# Mutating an antibody Fv against ferrous iron transport protein A

The target is ferrous iron transport protein A from the Terrabacteria group.

Target sequence: MILPIANTERDYVILEVAGTDKLRQYLASLGIIKGKSLRIMSQGKTGTIILVNETRLALNYDIAKLITIA

Starting Fv, with heavy chain (HC) and light chain (LC) each numbered sequentially: VH: QVQLQQSGAELVKPGASVKISCKASGVNIDRDTINWVKQRPGKGLEWIGQINLILDKTNYNGKFKGKATLTADKSSSTAYMQLSSLSSEDSAVYFCARQRLVAKLGAMDYWGQGTSVTVSS VL: DIQMTQTTSSLSASLGDRVTISCRASQDIDKYLNWYQQKPDGTVKLLIYYASDLASGVPSRFSGSGSGTDYSLTISNLEQEDIATYFCQQSADLPYTFGGGTKLEIK

The two are predicted to dock like this:
């Protein structure tokens, strides 16, 4: 499922990150890559707040929708 | 150092068009969103729209559809806003502002200096 | 569209004072609220994002709080450089919208 529709206060594993090579490389540098675990802290219409590698990241919706999790 | 440098002031006649540029330096504009904001005395600040270069996506405030057109040139790190069919209501200062795709949820963390547009009859 | 209201349009205080600027949304915005400072020369700078998170390089005398529909910006130990107009902006939904601004003067 895509990140914006997932429940808060749960751990998920990143299955896939869509987008251009540049965007995927940028997200990977922040710890957003296939196989990493994340926790969803907040869901909103314009974005999602996650915890990954003990770091809180705020993702605009346009980015969050590119991330597939399980 | 992050800087957004906007083009200079414009004095134009009703019915004309104007194109405002916003050149980024010290940032990687191709991973970010450029927002455009109108400031009129007494009307406060109005969000016009945004353009995301890496996602090739624009979003407009419905009040500005047909009035404003947002484009960008990744190779020069420059965003553009064209305002068409100008009237006295379009006289304002126009800002461009960067919004990062990650962090600062919808916050505009760097602003251009503003471009004054004056529409005179 | 979400309406943002700053009921105080201007405010006067002394150096070293603590001031609070209020902002109200027409619906719950779940802390998707940002604060900006516009200096008299027109330059604009982000102060606070996500209701309470301090932007990079902003002095700690600035703080934000609130939830739901009611938010505030607090400036402690006012300095001369704090002469500006302060705007709130919601980022919960498009179009983004701003409050009318609160002009701060130091007497």
């Amino acid at each position: 499922m895509i990140l914006p529709i997932a429940n808060t206060e749960r751990d998920y594993v990143i299955l896939e990150v869509a987008g251009t090579d540049k965007l995927r490389q940028y997200l990977a540098s922040l710890g957003i890559i296939k196989g990493k675990s994340l926790r969803i802290m907040s869901q909103g219409k314009t974005g999602t707040i996650i915890l990954v590698n003990e770091t809180r990241l705020a993702l605009n919706y346009d980015i969050a929708k590119l991330i597939t999790i399980a | 150092q992050v800087q957004l440098q906007q083009s200079g002031a414009e004095l134009v006649k009703p019915g004309a068009s104007v194109k405002i540029s916003c050149k980024a330096s010290g940032v990687n504009i191709d991973r970010d969103t450029i927002n455009w904001v109108k400031q009129r005395p007494g009307k406060g600040l109005e969000w016009i729209g945004q353009i995301n270069l890496i996602l090739d996506k624009t979003n407009y405030n419905g009040k500005f559809k047909g009035k404003a057109t947002l484009t960008a040139d990744k190779s020069s790190s420059t965003a553009y806003m064209q305002l068409s069919s100008l009237s006295s209501e379009d006289s304002a200062v126009y800002f461009c502002a960067r919004q990062r795709l990650v962090a600062k949820l919808g916050a505009m963390d760097y602003w251009g200096q503003g471009t004054s547009v004056t529409v005179s009859s | 569209d979400i309406q943002m209201t700053q009921t105080t349009s201007s405010l006067s205080a002394s150096l070293g004072d603590r001031v609070t600027i209020s902002c109200r949304a027409s619906q719950d915005i779940d802390k998707y609220l940002n604060w900006y400072q516009q200096k008299p020369d027109g330059t604009v700078k982000l102060l606070i994002y996500y209701a309470s998170d301090l932007a990079s390089g902003v002095p700690s005398r600035f703080s934000g709080s609130g939830s739901g529909t009611d938010y505030s910006l607090t400036i402690s130990n006012l300095e001369q450089e704090d002469i500006a107009t302060y705007f709130c902006q919601q980022s919960a939904d498009l179009p983004y919208t701003f409050g009318g601004g609160t002009k701060l003067e130091i007497k």

All structures and binding effects here are computed by a model, not measured.

## HC I54G, L101R and L105T

These mutations replace hydrophobic residues in CDR-H2 and CDR-H3. The starting Fv has no reliable pose, so their original contacts are unknown.

Predicted binding is weakened relative to the start. The mutant cannot be placed reliably either, leaving no contacts to explain the drop. The starting Fv remains the current lead.

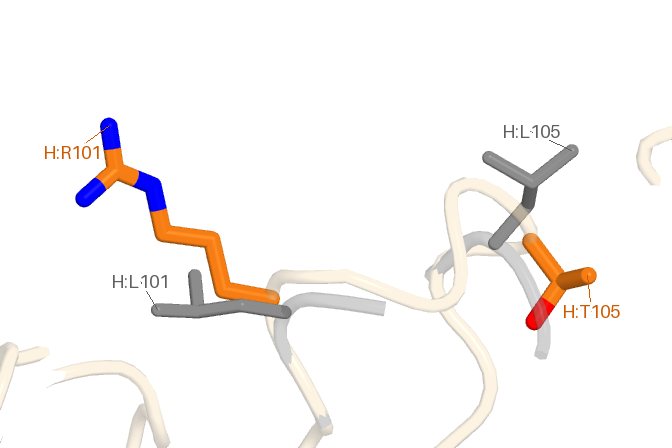
HC L101R and L105T with the old binder overlaid on the new pose, old side chains gray and new ones orange; target residues, blue in close-ups, are too distant to appear. Each close-up shows one of several predicted models, with close polar atoms joined by dashes; the description keeps to bonds found in a majority of the models.

## HC R31F

HC R31 sits in CDR-H1, with no assignable contacts in the current lead.

Versus that lead, R31F is predicted to bind better, and it is carried forward. A defined pose emerges, with F31 against target K22, L23 and Y26. An aromatic ring probably suits this largely nonpolar helix face better than a positive charge beside K22.

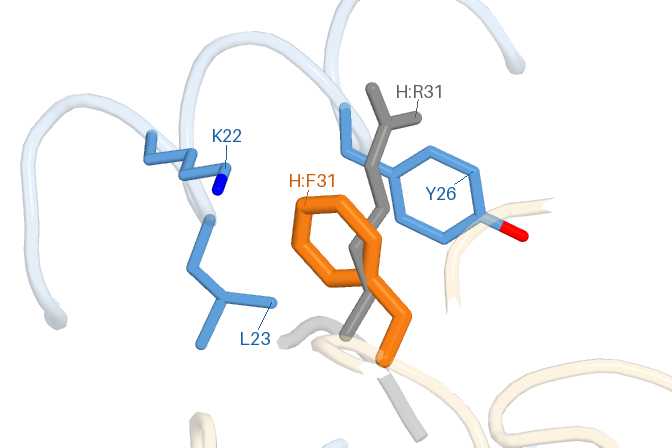
HC R31F with target K22, L23 and Y26.

## HC F31Y

This adds a hydroxyl to the ring that contacts target K22, L23 and Y26.

The F31Y variant is expected to bind about as well as the current lead, so F31 stays. Tyrosine keeps K22 and Y26 but loses L23, while HC K74 no longer sits near the like-charged target K22. The hydroxyl seems to offer no net benefit.

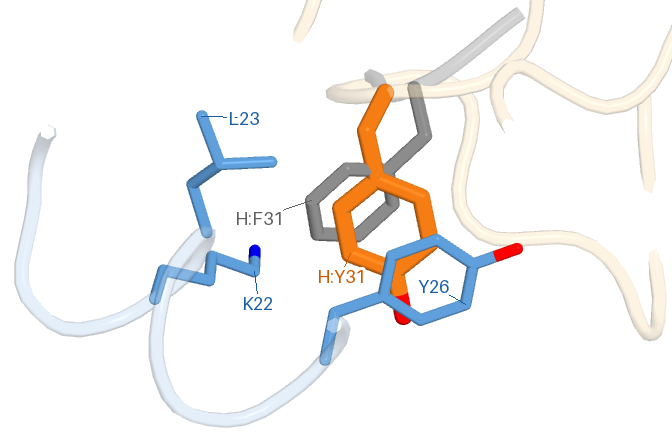
HC F31Y with target K22, L23 and Y26.

## HC T33I and N52I

Neither HC T33 in CDR-H1 nor N52 in CDR-H2 makes a consistent target contact.

Predicted binding improves relative to the current lead, and both mutations are kept. I33 rests against target N60 and I52 against D62. HC I54 also picks up target L23, HC L101 forms a backbone hydrogen bond with N60, and HC K74 is no longer close to K22. The isoleucines plausibly fill gaps and settle the loops, though their contributions cannot be separated.

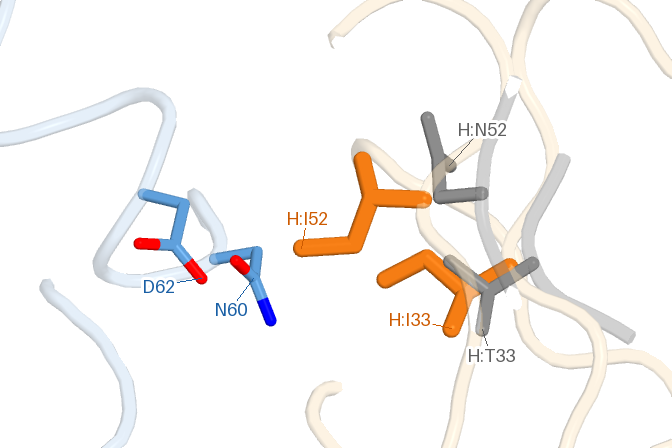
HC T33I and N52I with target N60 and D62.

## HC F31I

In the current lead, HC F31 lies against target K22 and Y26. The mutation swaps its ring for a branched aliphatic side chain.

Versus that lead, F31I is predicted to bind worse and is dropped. Isoleucine reaches only Y26. Since tyrosine was tolerated, a ring broad enough to span both residues probably matters more than hydrophobicity alone.

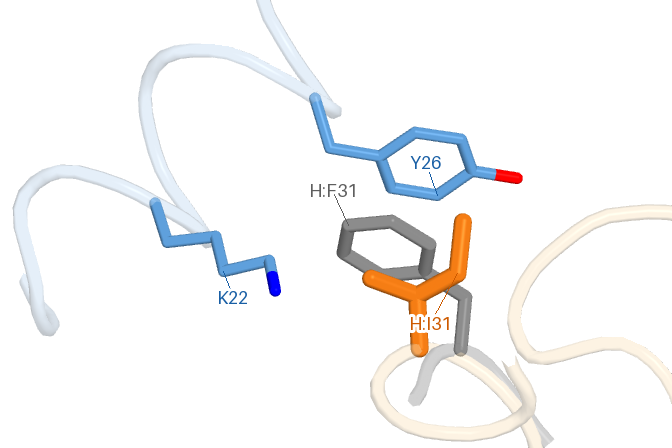
HC F31I with target K22 and Y26.

## HC F31W with LC Y50A and S91E

HC F31 contacts target K22 and Y26. LC Y50 in CDR-L2 touches target I49, and LC S91 in CDR-L3 makes a backbone hydrogen bond to T46.

This variant is predicted to be a weaker binder than the current lead and is set aside. W31 covers K22, L23 and Y26, E91 keeps the backbone bond, and HC L101 gains packing on N60. However, A50 loses I49, HC D30 stops packing on K22, and the salt bridge from LC D53 to target R56 disappears. Those losses may outweigh the gains, but tryptophan cannot be judged separately.

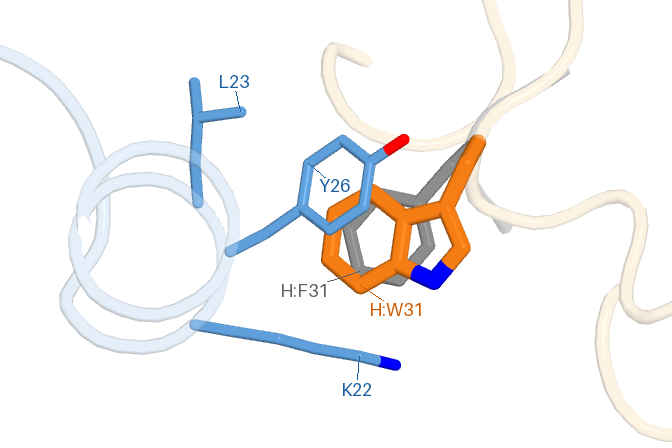
HC F31W with target K22, L23 and Y26.

## HC L55S and LC D93I

HC L55 in CDR-H2 leans on target D62 and I63. LC D93 in CDR-L3 contacts target K45 and forms a salt bridge with it.

Predicted binding is greatly weakened relative to the current lead, which stays. The model can no longer place the Fv reliably. Removing a hydrophobic contact and a charge pair together probably leaves too little to anchor it, though either could dominate.

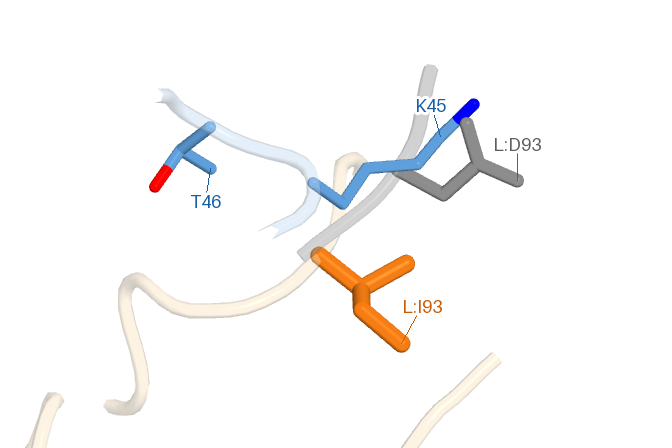
LC D93I with target K45 and T46.

## LC L94Y

LC L94 in CDR-L3 sits against T46, in a target loop.

Versus the current lead, L94Y is predicted to bind better and is adopted. Tyrosine keeps T46 and adds a hydrogen bond to target N60, while LC Y96 also comes into contact with T46. The likely advantage is that one side chain now links the loop and a strand, packing with its ring and bonding through its hydroxyl.

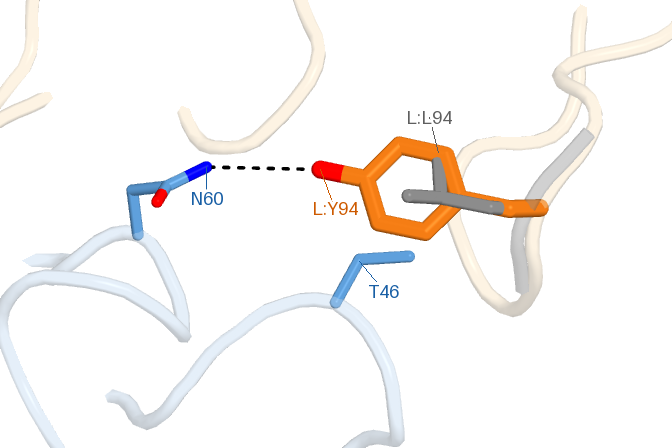
LC L94Y with target T46 and N60.

## HC V102L

HC V102 in CDR-H3 nestles against target L30, L57 and L59.

The V102L variant is expected to be a weaker binder than the current lead and is discarded. Leucine touches Y26, L27, L30 and L59 and makes a backbone hydrogen bond with A58, but loses L57. The backbone bond between HC L101 and target N60 also goes. The longer side chain may shift the loop out of its preferred fit along the strand.

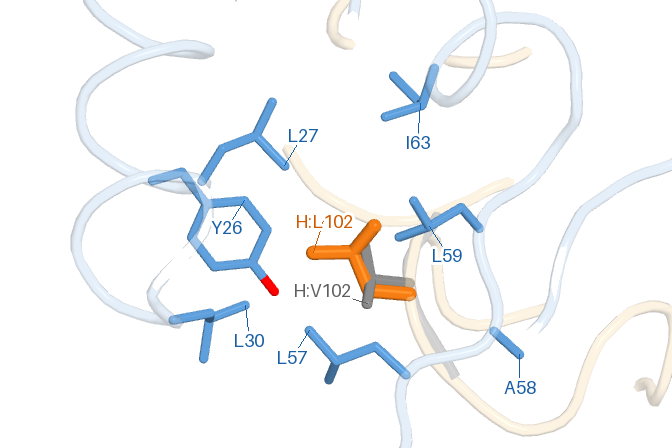
HC V102L with target Y26, L27, L30, L57, A58, L59 and I63.

## HC V102A and K104M

HC V102 contacts target L30, L57 and L59, whereas K104, also in CDR-H3, only grazes A58.

Predicted binding is essentially unchanged relative to the current lead, so neither mutation is kept. A102 gives up the leucine contacts but forms a backbone hydrogen bond with A58, and HC L101 gains target Y26. M104 remains peripheral. The gains and losses appear to cancel.

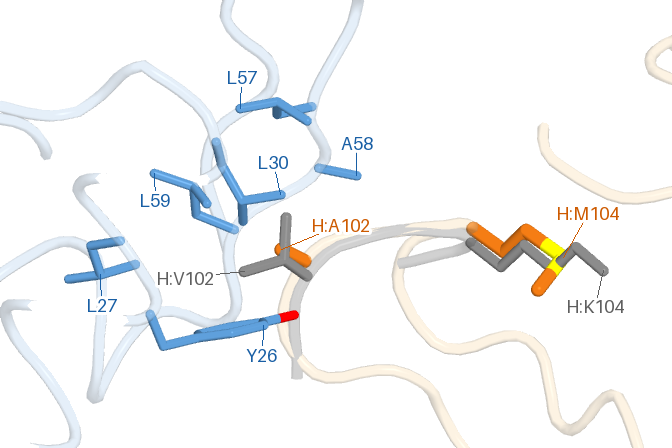
HC V102A and K104M with target Y26, L27, L30, L57, A58 and L59.

## HC V102A

Here the valine touching target L30, L57 and L59 is shortened on its own.

Versus the current lead, V102A is predicted to bind about equally well, and the lead stays. The A58 backbone bond and the HC L101 contact with Y26 recur, and HC L105 gains target I49. These apparently compensate for the lost valine packing, which also suggests that K104M did little.

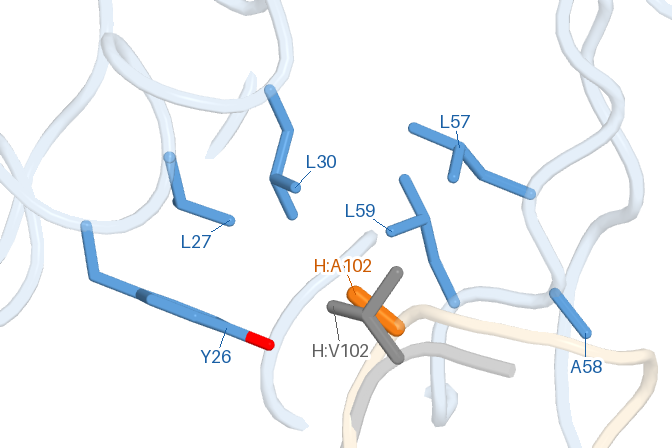
HC V102A with target Y26, L27, L30, L57, A58 and L59.

## LC Y32E and Y96T

LC Y32 in CDR-L1 hydrogen bonds to target S42 and lies against G44. LC Y96 in CDR-L3 touches T46.

This variant is predicted to be a weaker binder than the current lead and is dropped. E32 keeps the S42 bond but not G44, T96 loses T46, and HC L105 leaves G47. New contacts form from HC K104 to target T55 and from LC Y50 to R56. Reduced coverage around the target loop is a plausible cause of the drop.

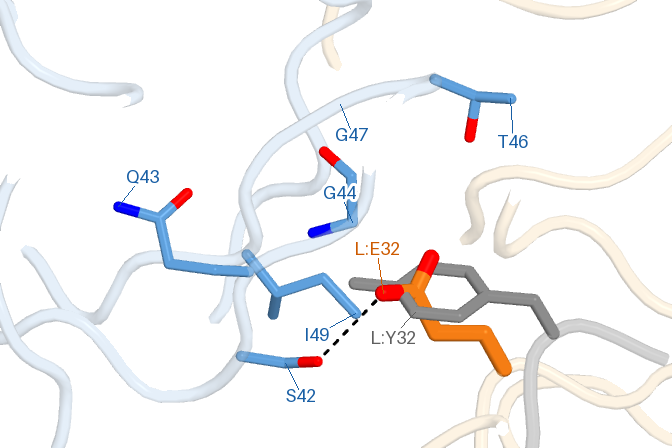
LC Y32E with target S42, Q43, G44, T46, G47 and I49.

## HC I52R and A103Y

HC I52 rests against target D62, and A103 in CDR-H3 makes a backbone hydrogen bond with A58.

Predicted binding falls sharply relative to the current lead, and both mutations are discarded. R52 forms a salt bridge with D62, Y103 adds L30 and L57 while keeping A58, and LC Y32 bonds to the backbone of G44 and G47. Yet HC I33, L55 and K57 lose their packing on target N60, I63 and D62, respectively. Arginine may crowd that region, although the tyrosine could also be responsible.

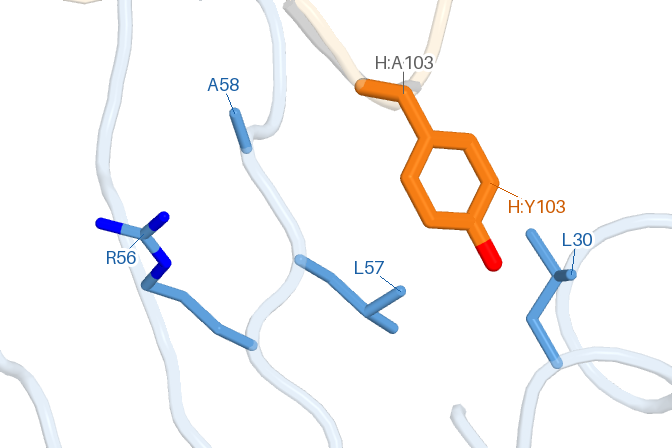
HC A103Y with target L30, R56, L57 and A58.

## LC Y49S

LC Y49 is a framework residue that only brushes target R56.

Versus the current lead, Y49S is predicted to bind about as well and is not adopted. Serine makes no lasting contact. LC Y32 gains target Q43 and a bond to the G44 backbone, while HC L105 loses G47. The ring at LC 49 probably contributes little.

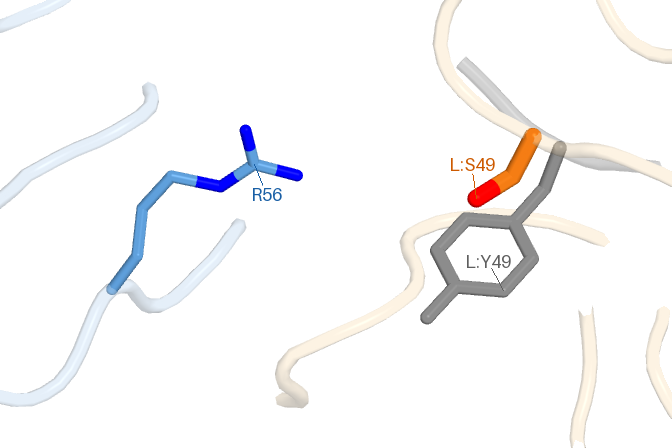
LC Y49S with target R56.

## HC V102A and A103F with LC D30N

HC V102 contacts target L30, L57 and L59, and HC A103 bonds to the A58 backbone. LC D30 in CDR-L1 lies at the fringe of target S42 and Q43.

This variant is expected to be a stronger binder than the current lead, and all three mutations are carried forward. A102 and F103 both make backbone bonds with A58, F103 covers L30 and L57, and LC N30 hydrogen bonds to S42. The ring seems to take over part of the patch that valine vacates. V102A alone was neutral, so the gain probably involves A103F, D30N or the combination.

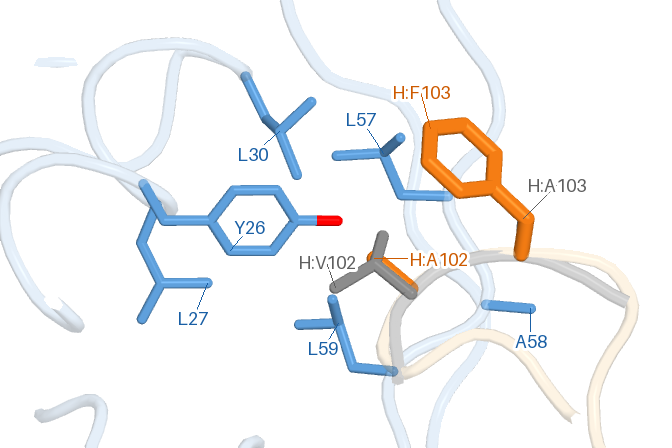
HC V102A and A103F with target Y26, L27, L30, L57, A58 and L59.

## HC L55Y and LC D93N

HC L55 contacts target D62 and I63, and LC D93 is salt-bridged to K45.

Predicted binding is much weakened relative to the current lead, which stays. Y55 touches L23 and D62 and bonds to the D62 backbone, but loses I63. N93 still touches K45, without the salt bridge. HC I54 loses target K22, while LC Y32 and A92 gain hydrogen bonds to the backbone around T46. The new bonds apparently cannot replace the charge pair, the leucine's fit, or both.

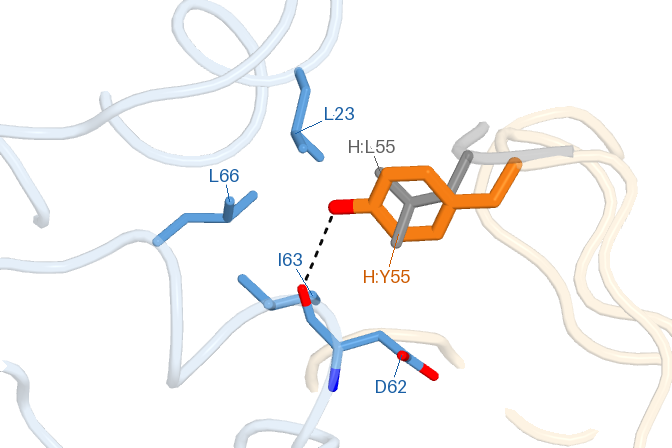
HC L55Y with target L23, D62, I63 and L66.

## LC Y96V

LC Y96 lies against target T46.

Versus the current lead, Y96V is predicted to bind about equally well, so tyrosine stays. Valine loses T46, but LC Y32 and A92 gain hydrogen bonds to the backbone of target G44 and K45, respectively. The ring looks dispensable, hinting that Y32E mattered more in the earlier pair, though threonine need not behave like valine.

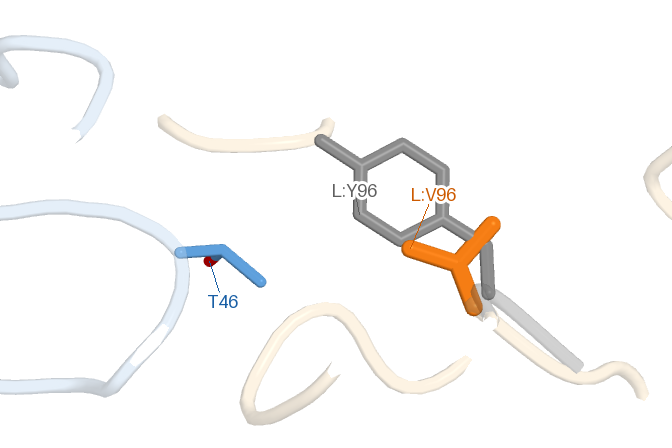
LC Y96V with target T46.

## What this target wants from a binder

The best design carries HC R31F, T33I, N52I, V102A and A103F, with LC D30N and L94Y. It has a confidently modelled interface and is predicted to bind far better than the start.

Final Fv: VH: QVQLQQSGAELVKPGASVKISCKASGVNIDFDIINWVKQRPGKGLEWIGQIILILDKTNYNGKFKGKATLTADKSSSTAYMQLSSLSSEDSAVYFCARQRLAFKLGAMDYWGQGTSVTVSS VL: DIQMTQTTSSLSASLGDRVTISCRASQDINKYLNWYQQKPDGTVKLLIYYASDLASGVPSRFSGSGSGTDYSLTISNLEQEDIATYFCQQSADYPYTFGGGTKLEIK

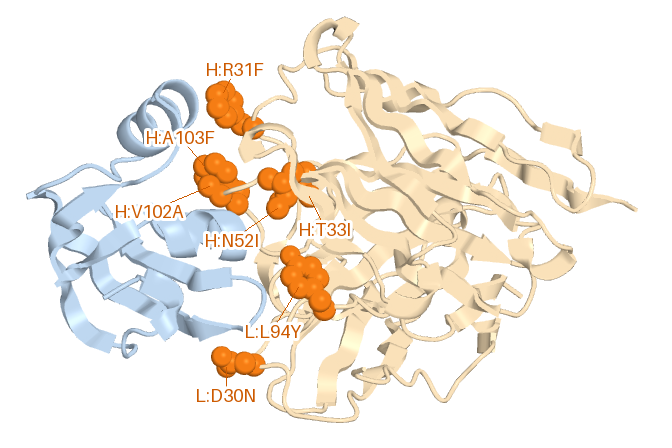
The final complex, with the target pale blue, the binder pale orange and side chains that differ from the start as orange spheres.

On the target helix, the predictions favor phenylalanine or tyrosine at HC 31 over K22 and Y26, beside the salt bridge from HC D30 to K22. Around target N60, D62 and I63, they favor aliphatic residues at HC 33, 52 and 55, with HC K57 and N59 supplying polar partners for D62. CDR-H3 does best bonding through its backbone to target A58 and N60, with a small residue at HC 102 and phenylalanine at 103 covering L30 and L57.

On the light chain, they favor Y94 bridging target T46 and N60, D93 opposite K45, and N30 and Y32 bonding to S42. LC Y50 on target I49 and LC D53 paired with R56 also look worth keeping, while LC 49 and 96 tolerate the smaller residues tried singly.

The predictions argue against arginine or isoleucine at HC 31 and leucine at HC 102. The largest modelled losses come from changing HC L55 together with LC D93, and from combining HC I52R with A103Y. In these models, a new salt bridge or hydrogen bond is no guarantee of improvement when existing contacts are lost with it.